The target is a bacterial DUF4325 domain-containing protein.

Target sequence: MDEVKVNIFSIVGQEDCTLPEDGDKVYKTIQKILNENKKASLSFLHVNKLTTAFLNNAIGKLYGEFDENKIKESLSVQDLSDSGKVRLKRVTTNAKNYFKNPEQIRASIQEILGEDDGE

Starting minibinder: MKKIKFLSAEEQREEIKEMVKGNPKLAKDFEELLESAKSLSYDPFDDGIIKSFQKKLKKLVKRMEKEGVSFYGIYVFFLEVLSLVKRRIKEKQ

Predicted starting complex, target first:
Amino acid sequence: MDEVKVNIFSIVGQEDCTLPEDGDKVYKTIQKILNENKKASLSFLHVNKLTTAFLNNAIGKLYGEFDENKIKESLSVQDLSDSGKVRLKRVTTNAKNYFKNPEQIRASIQEILGEDDGE
Amino acid sequence: MKKIKFLSAEEQREEIKEMVKGNPKLAKDFEELLESAKSLSYDPFDDGIIKSFQKKLKKLVKRMEKEGVSFYGIYVFFLEVLSLVKRRIKEKQ
């Protein structure tokens, strides 16, 4: 089965993976691999700082385009610290919940924020 | 003794700060929200404090939309803030 190693450090060009736009670069790389029906193996080797903002754009957004089972079968992660694993788990859990029904999520947030009907 | 499998409250706060770091107005709004969240964690049943927190959170969400943050991004921010507040309330118990 075809597998492509994705070196996050090489795509971002630095050890700090904190910017949403750098996350988008990683997203596009993974997207191409999955669209070719290949597996993507993400390596976090040499990544020093990692934020959920980066991970939401790099990985979380995949759940808006690809089925959860496709991602589960086609995407693997290597060299992630314990702290990075916690961040990634939060990102993927929240992304799955969001993309199941974004309109329901939007409605729930608006209700919690207390909309003024302004009639 | 302790296994580090979760972000600490301070680490979580820093994550949210990174989301707004490049925008001074968002950063200021976030700090005001955190002060309101602290008050709410001590008095979670006070209607005035609840409404103040909701108002500040709503204002911040609207600014994020104006700055072009996607609704997915707003959702994850919203969840992190509520998780922080919920954590502080549990710590009082």

Nothing here rests on measurement: every structure and every effect on binding is predicted.

## Step 1: V61E + Y75D

Is binding preserved with V61E + Y75D? No, predicted binding falls sharply. The binder's V61, in helix 3, packed against the target's L113, while Y75, in helix 4, lay against target N94, Y98, I105 and I109. The variant has no reliable docking position, probably because charges suit this largely hydrophobic surface poorly. We keep the starting design.

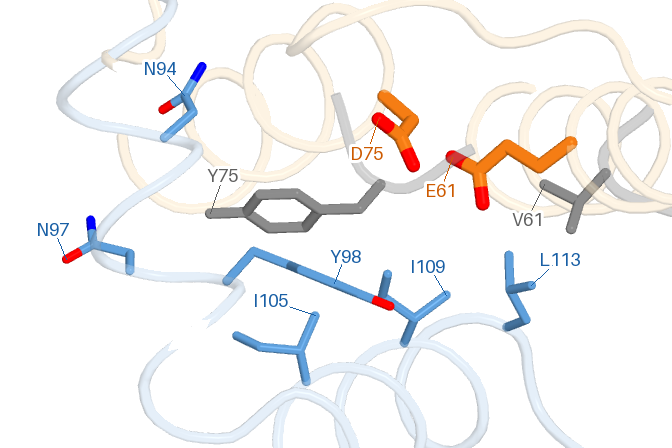
Y75D and V61E overlaid on the earlier pose near target Y98, I105, I109 and L113, with old side chains gray, new ones orange and target residues blue. Each close-up shows one of several predicted models, with close polar atoms joined by dashes; the text goes by what most predictions agree on, which may be fewer bonds.

## Step 2: G73E

Does G73E leave binding unchanged? No, predicted binding goes up, and the mutation stays. The glycine had no steady contact, and glutamate only grazes target P20 and N57. That explains little, though replacing a flexible glycine may steady helix 4.

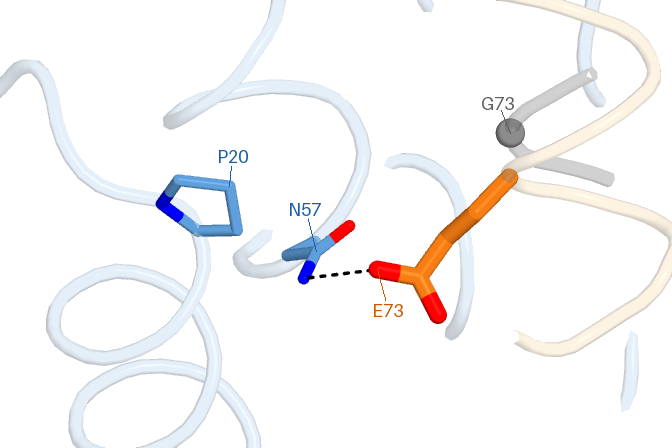
G73E beside target P20 and N57.

## Step 3: Y72F + F78Y

Which binds more strongly, Y72F + F78Y or the best design so far? Neither; the predictions look equivalent, and the pair is set aside. F72 loses tyrosine's hydrogen bond to target N56 but still packs against N56, G60, K61, A95, Y98 and F99, suggesting that the ring matters more than the hydroxyl. Further along helix 4, Y78 keeps target I109 but loses I112 and L113.

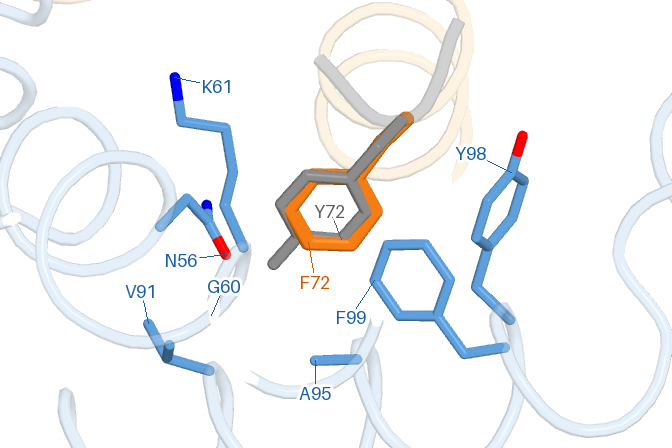
Y72F among target N56, G60, K61, A95, Y98 and F99.

## Step 4: K5D + F71Y

Is K5D + F71Y beneficial? Yes, it is predicted to help, and both mutations carry forward. In the binder's opening loop, K5 had no steady partner, whereas D5 forms a salt bridge with target R90. Y71 retains target Y98 and R106 but leaves I109, and the binder's Y72 gains a backbone hydrogen bond to Y98. Either mutation could be responsible.

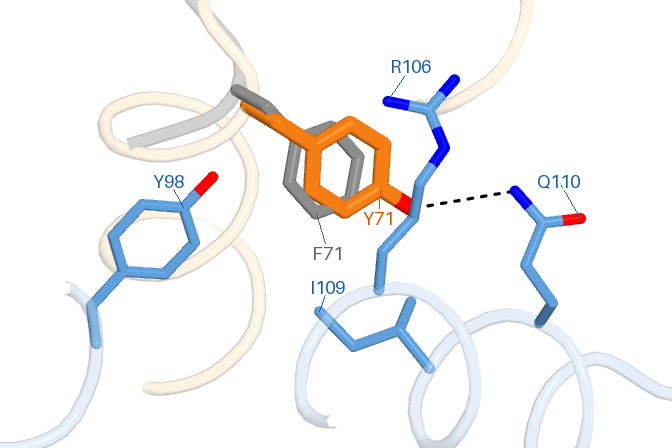
F71Y near target Y98, R106 and I109.

## Step 5: E15V

Does E15V outperform the best design so far? No, it is predicted to underperform, and is dropped. From helix 1, E15 hydrogen-bonded to target T52, including its backbone, and formed a salt bridge with target R87. Valine can do neither and merely packs against T52, which likely explains the decline. The binder's D5 also loses its bridge to R90.

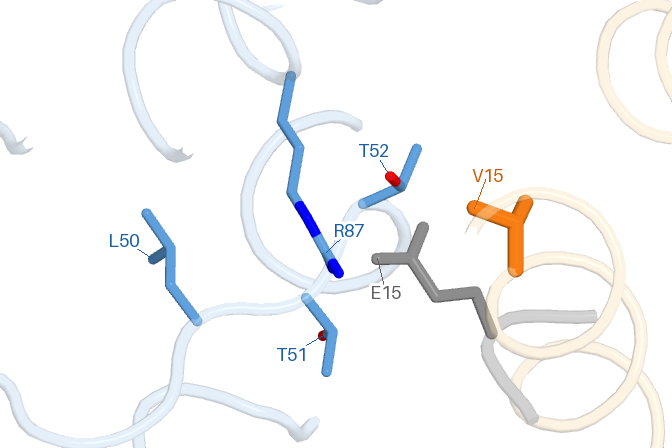
E15V near target T51, T52 and R87.

## Step 6: F6I + Q54S + Y71F + E73S

Does F6I + Q54S + Y71F + E73S disrupt association? Yes, modelled binding weakens, so none is kept. I6 loses phenylalanine's packing on target V86, S73 loses the hydrogen bond glutamate had by now made with target N57, and the D5 bridge disappears. Position 54 stays marginal. F71 regains target I109, apparently too little to compensate.

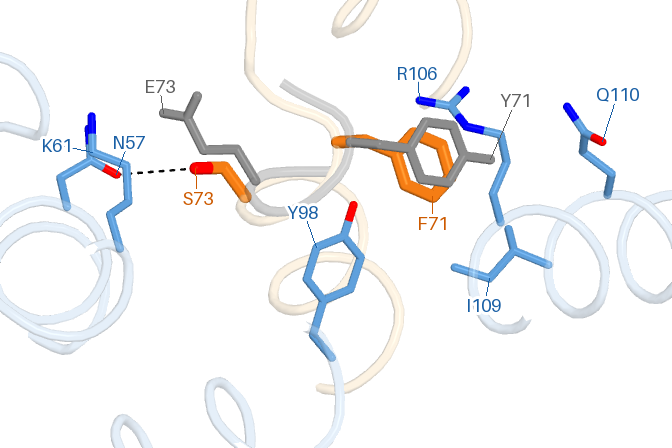
Y71F and E73S with target N57, Y98, R106 and I109.

## Step 7: E18D + Q54E

Is binding preserved with E18D + Q54E? No, it is predicted to decline, and we discard the pair. D18 trades glancing contacts for packing on target T51, but E54 loses glutamine's light touch on target I112 and L113. Elsewhere, some packing is gained, while the binder's F6 and L57 lose theirs and its E65 loses a salt bridge to target R106. No single cause stands out.

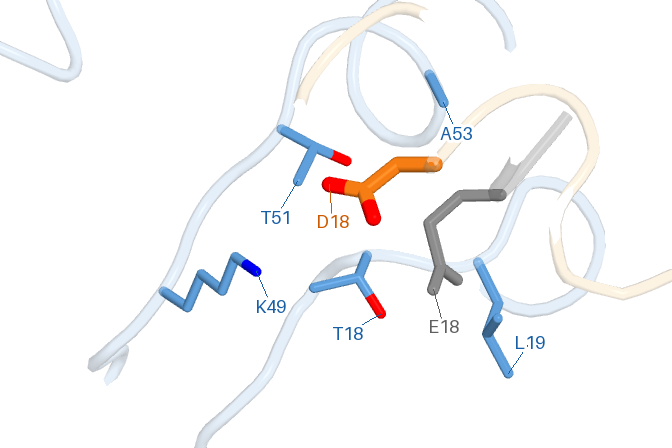
E18D near target T18, T51 and A53.

## Step 8: E15Q + E65K

Does E15Q + E65K leave binding unchanged? No, predicted binding drops steeply, and both are rejected. Q15 still hydrogen-bonds to target T52 but loses the backbone bond and the salt bridge with target R87. K65 cannot pair with target R106, and the D5 bridge goes too. Removing acids that face arginines is the likely cost.

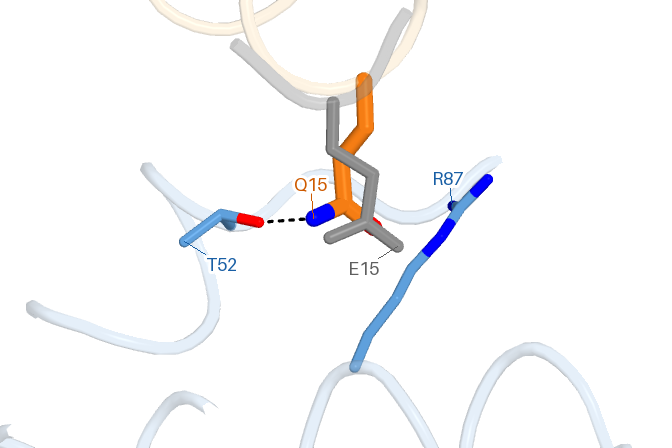
E15Q beside target T52 and R87, with the old binder overlaid on the new pose.

## Step 9: Y71L + S83K

Which binds more strongly, Y71L + S83K or the best design so far? The existing design, by a wide predicted margin, so it stays. L71 still packs against target Y98 and R106. The binder's S83 only brushed target R90, but lysine brings a positive charge close to it. Repulsion is plausible, though losing the ring at 71 may also matter.

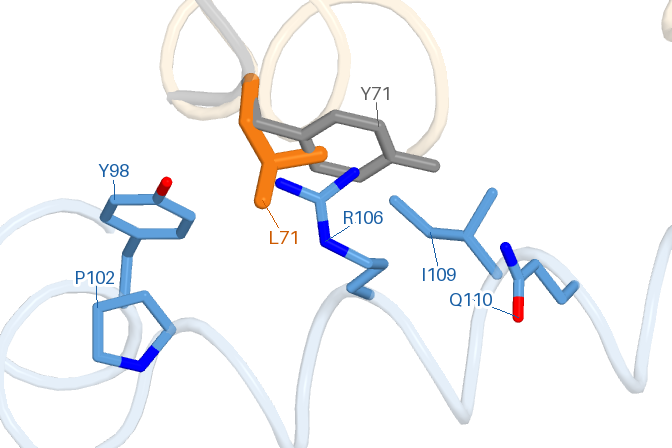
Y71L near target Y98 and R106.

## Step 10: M19N + Q54I + K58M + Y75N

Is M19N + Q54I + K58M + Y75N beneficial? No, it is predicted to be highly detrimental, and is abandoned. No dependable pose emerges. The binder's M19 and Q54 had only faint contacts and K58 packed against target L113, so suspicion falls on exchanging the broadly packed Y75 for a small polar residue, without proof.

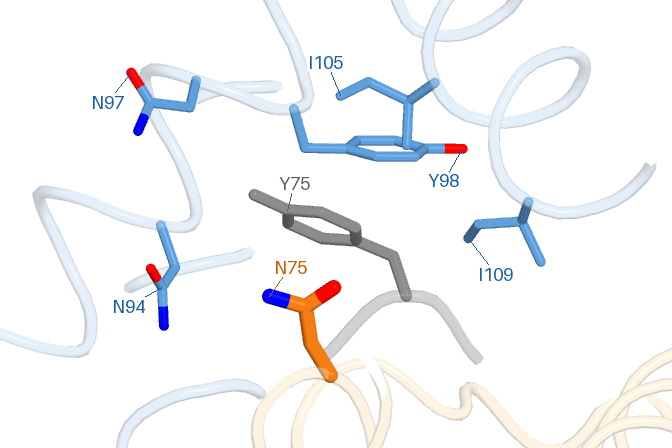
Y75N overlaid on the earlier pose near target N94, Y98, I105 and I109.

## Step 11: E15H + E18I + E65R + Y75F

Does E15H + E18I + E65R + Y75F outperform the best design so far? No, it fares far worse in the prediction and is dropped. The pose shifts, and H15, I18 and R65 have no steady contacts, forfeiting the salt bridges to target R87 and R106. F75 keeps tyrosine's partners except I109, so the lost acids may matter more.

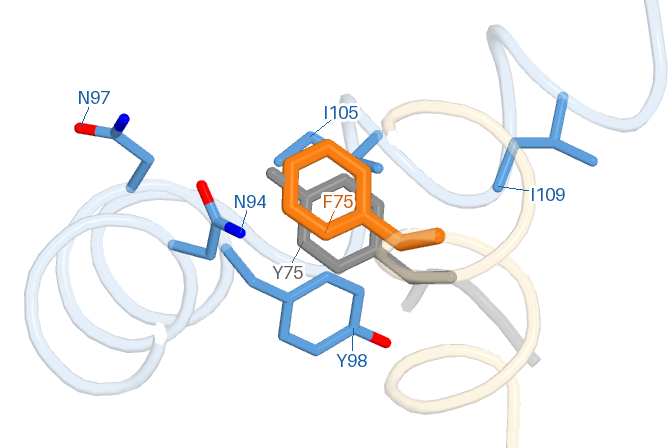
Y75F among target N94, Y98, I105 and I109.

## Step 12: E15D + M19Y + Q54K + Y72F

Does E15D + M19Y + Q54K + Y72F disrupt association? No, it is predicted to promote it, and all four carry forward. The shorter D15 retains the hydrogen bonds to target T52 and the bridge to target R87. Y19 packs against target P20 and A53, where methionine barely met the target. K54 remains peripheral, and F72 again gives up the N56 hydrogen bond but keeps its packing. The credit cannot be divided.

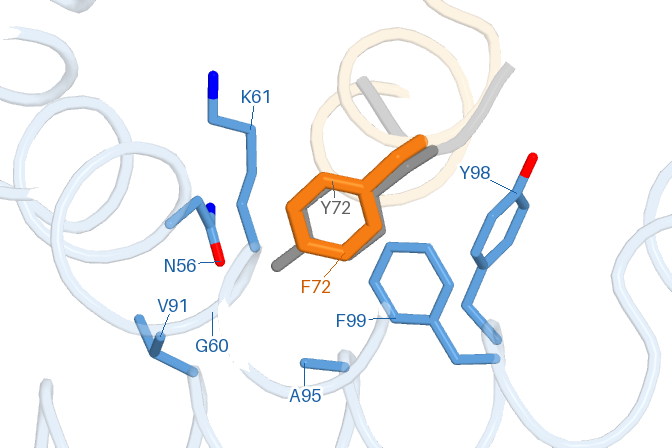
Y72F surrounded by target N56, G60, K61, A95, Y98 and F99.

## Step 13: F6R + K38V

Is binding preserved with F6R + K38V? No, computed binding is reduced, and the pair is not kept. Position 6 skims target V86 either way, and position 38, in helix 2, has no steady contact. The effect may be indirect, as the binder's D15 loses its hydrogen bond to the target's T52 backbone.

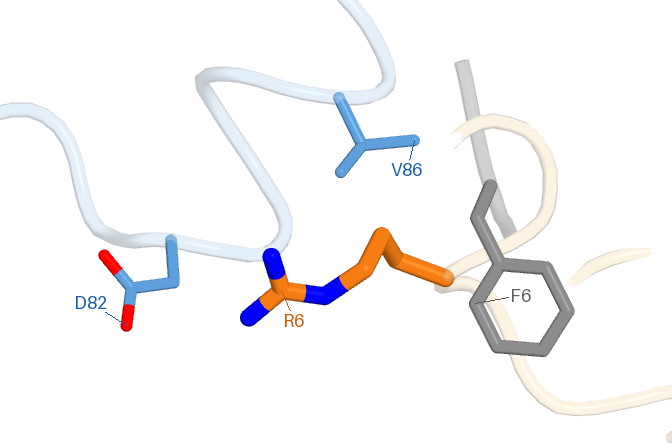
F6R near target D82 and V86.

## Step 14: F6R + F78Y + R87E

Does F6R + F78Y + R87E leave binding unchanged? No, predicted binding rises, and we keep all three. R6 still skims target V86, Y78 holds target I109 and L113 but loses I112, and the binder's position 87 makes no steady contact before or after. Any explanation probably lies elsewhere: the binder's Q12 gains a hydrogen bond to target R90, and its E80 swaps a bridge with R90 for hydrogen bonds to target T52 and N56. The E65 bridge is lost.

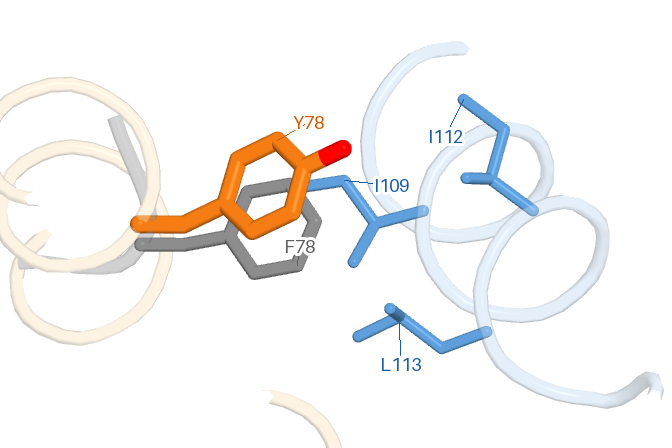
F78Y beside target I109, I112 and L113.

## Step 15: D15Q + K55Y + F72A

Which binds more strongly, D15Q + K55Y + F72A or the best design so far? The existing design is predicted to be much stronger, and stays. Q15 only packs against target R87, losing the salt bridge and the T52 hydrogen bonds. A72 reaches just Y98 in the pocket the ring filled, and Y55 loses lysine's faint contact with target D116. Two likely anchors go at once.

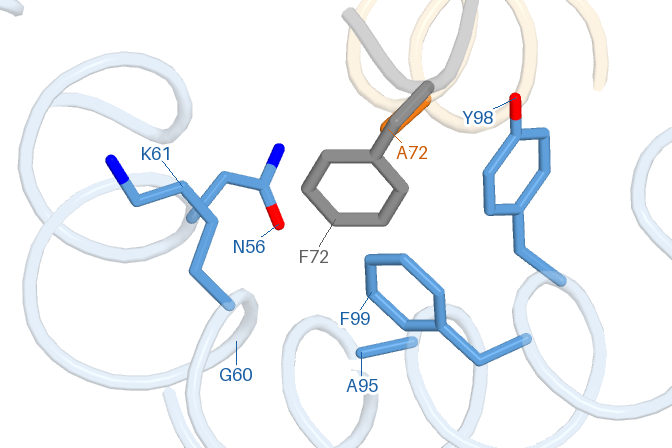
F72A among target N56, G60, K61, A95, Y98 and F99.

## Step 16: Y19A + E73L

Is Y19A + E73L beneficial? Yes, predicted binding improves, and both are adopted. A19 only brushes target P20 and A53, where tyrosine packed, and L73, like the glutamate before it, just grazes the target around N57. The binder's I4 gains packing on target S83, but other contacts vanish, so the gain has no clear explanation.

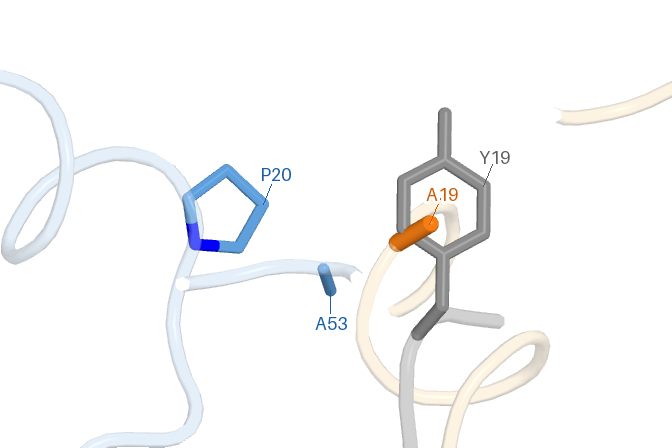
Y19A beside target P20 and A53.

## Step 17: S52E + L73E

Does S52E + L73E outperform the best design so far? No, it is predicted to underperform, and is discarded. The binder's position 52, in helix 3, has no steady contact either way. E73 gains a hydrogen bond to target N57, while the binder's I4 loses target S83. An added hydrogen bond does not guarantee a better prediction.

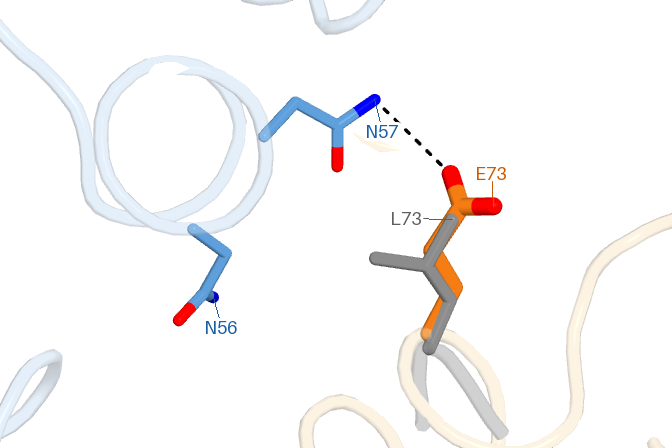
L73E near target N56 and N57.

## What the predictions favor

The best design overall comes from step 16, with a confidently modelled interface and far better predicted binding than the start: MKKIDRLSAEEQREDIKEAVKGNPKLAKDFEELLESAKSLSYDPFDDGIIKSFKKKLKKLVKRMEKEGVSYFLIYVFYLEVLSLVKERIKEKQ

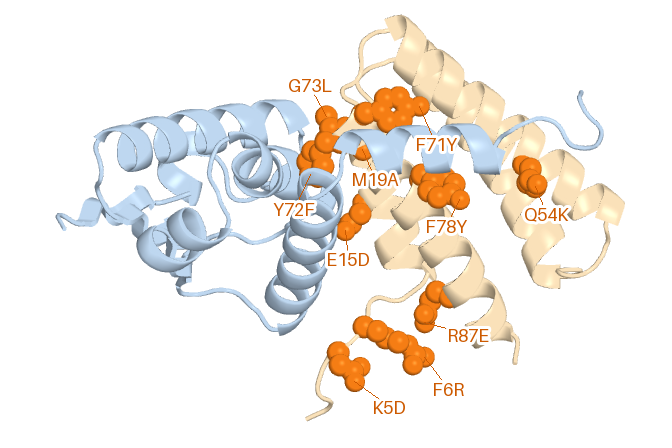
The final complex, with the target pale blue, the binder pale orange and side chains changed from the start as orange spheres.

The predictions favor aromatic residues on helix 4: tyrosine or phenylalanine at binder position 72, in the pocket around target A95, Y98 and F99, and tyrosines at 71 and 75, against target Y98 and its neighbors. The binder's L57, K58 and V61 add packing on target L113.

They also favor aspartate or glutamate at binder position 15, bonding to target T52 and R87. The final design supplements this with hydrogen bonds from E80 to target T52 and N56, and from its own Q12 and S83 to target R90. Binder position 73 does well with leucine, despite little contact.

Avoid removing the acid at 15. Small or charged replacements at 72 or 75, charge at 61 and lysine at 83 also look risky, although each was tried only alongside other mutations.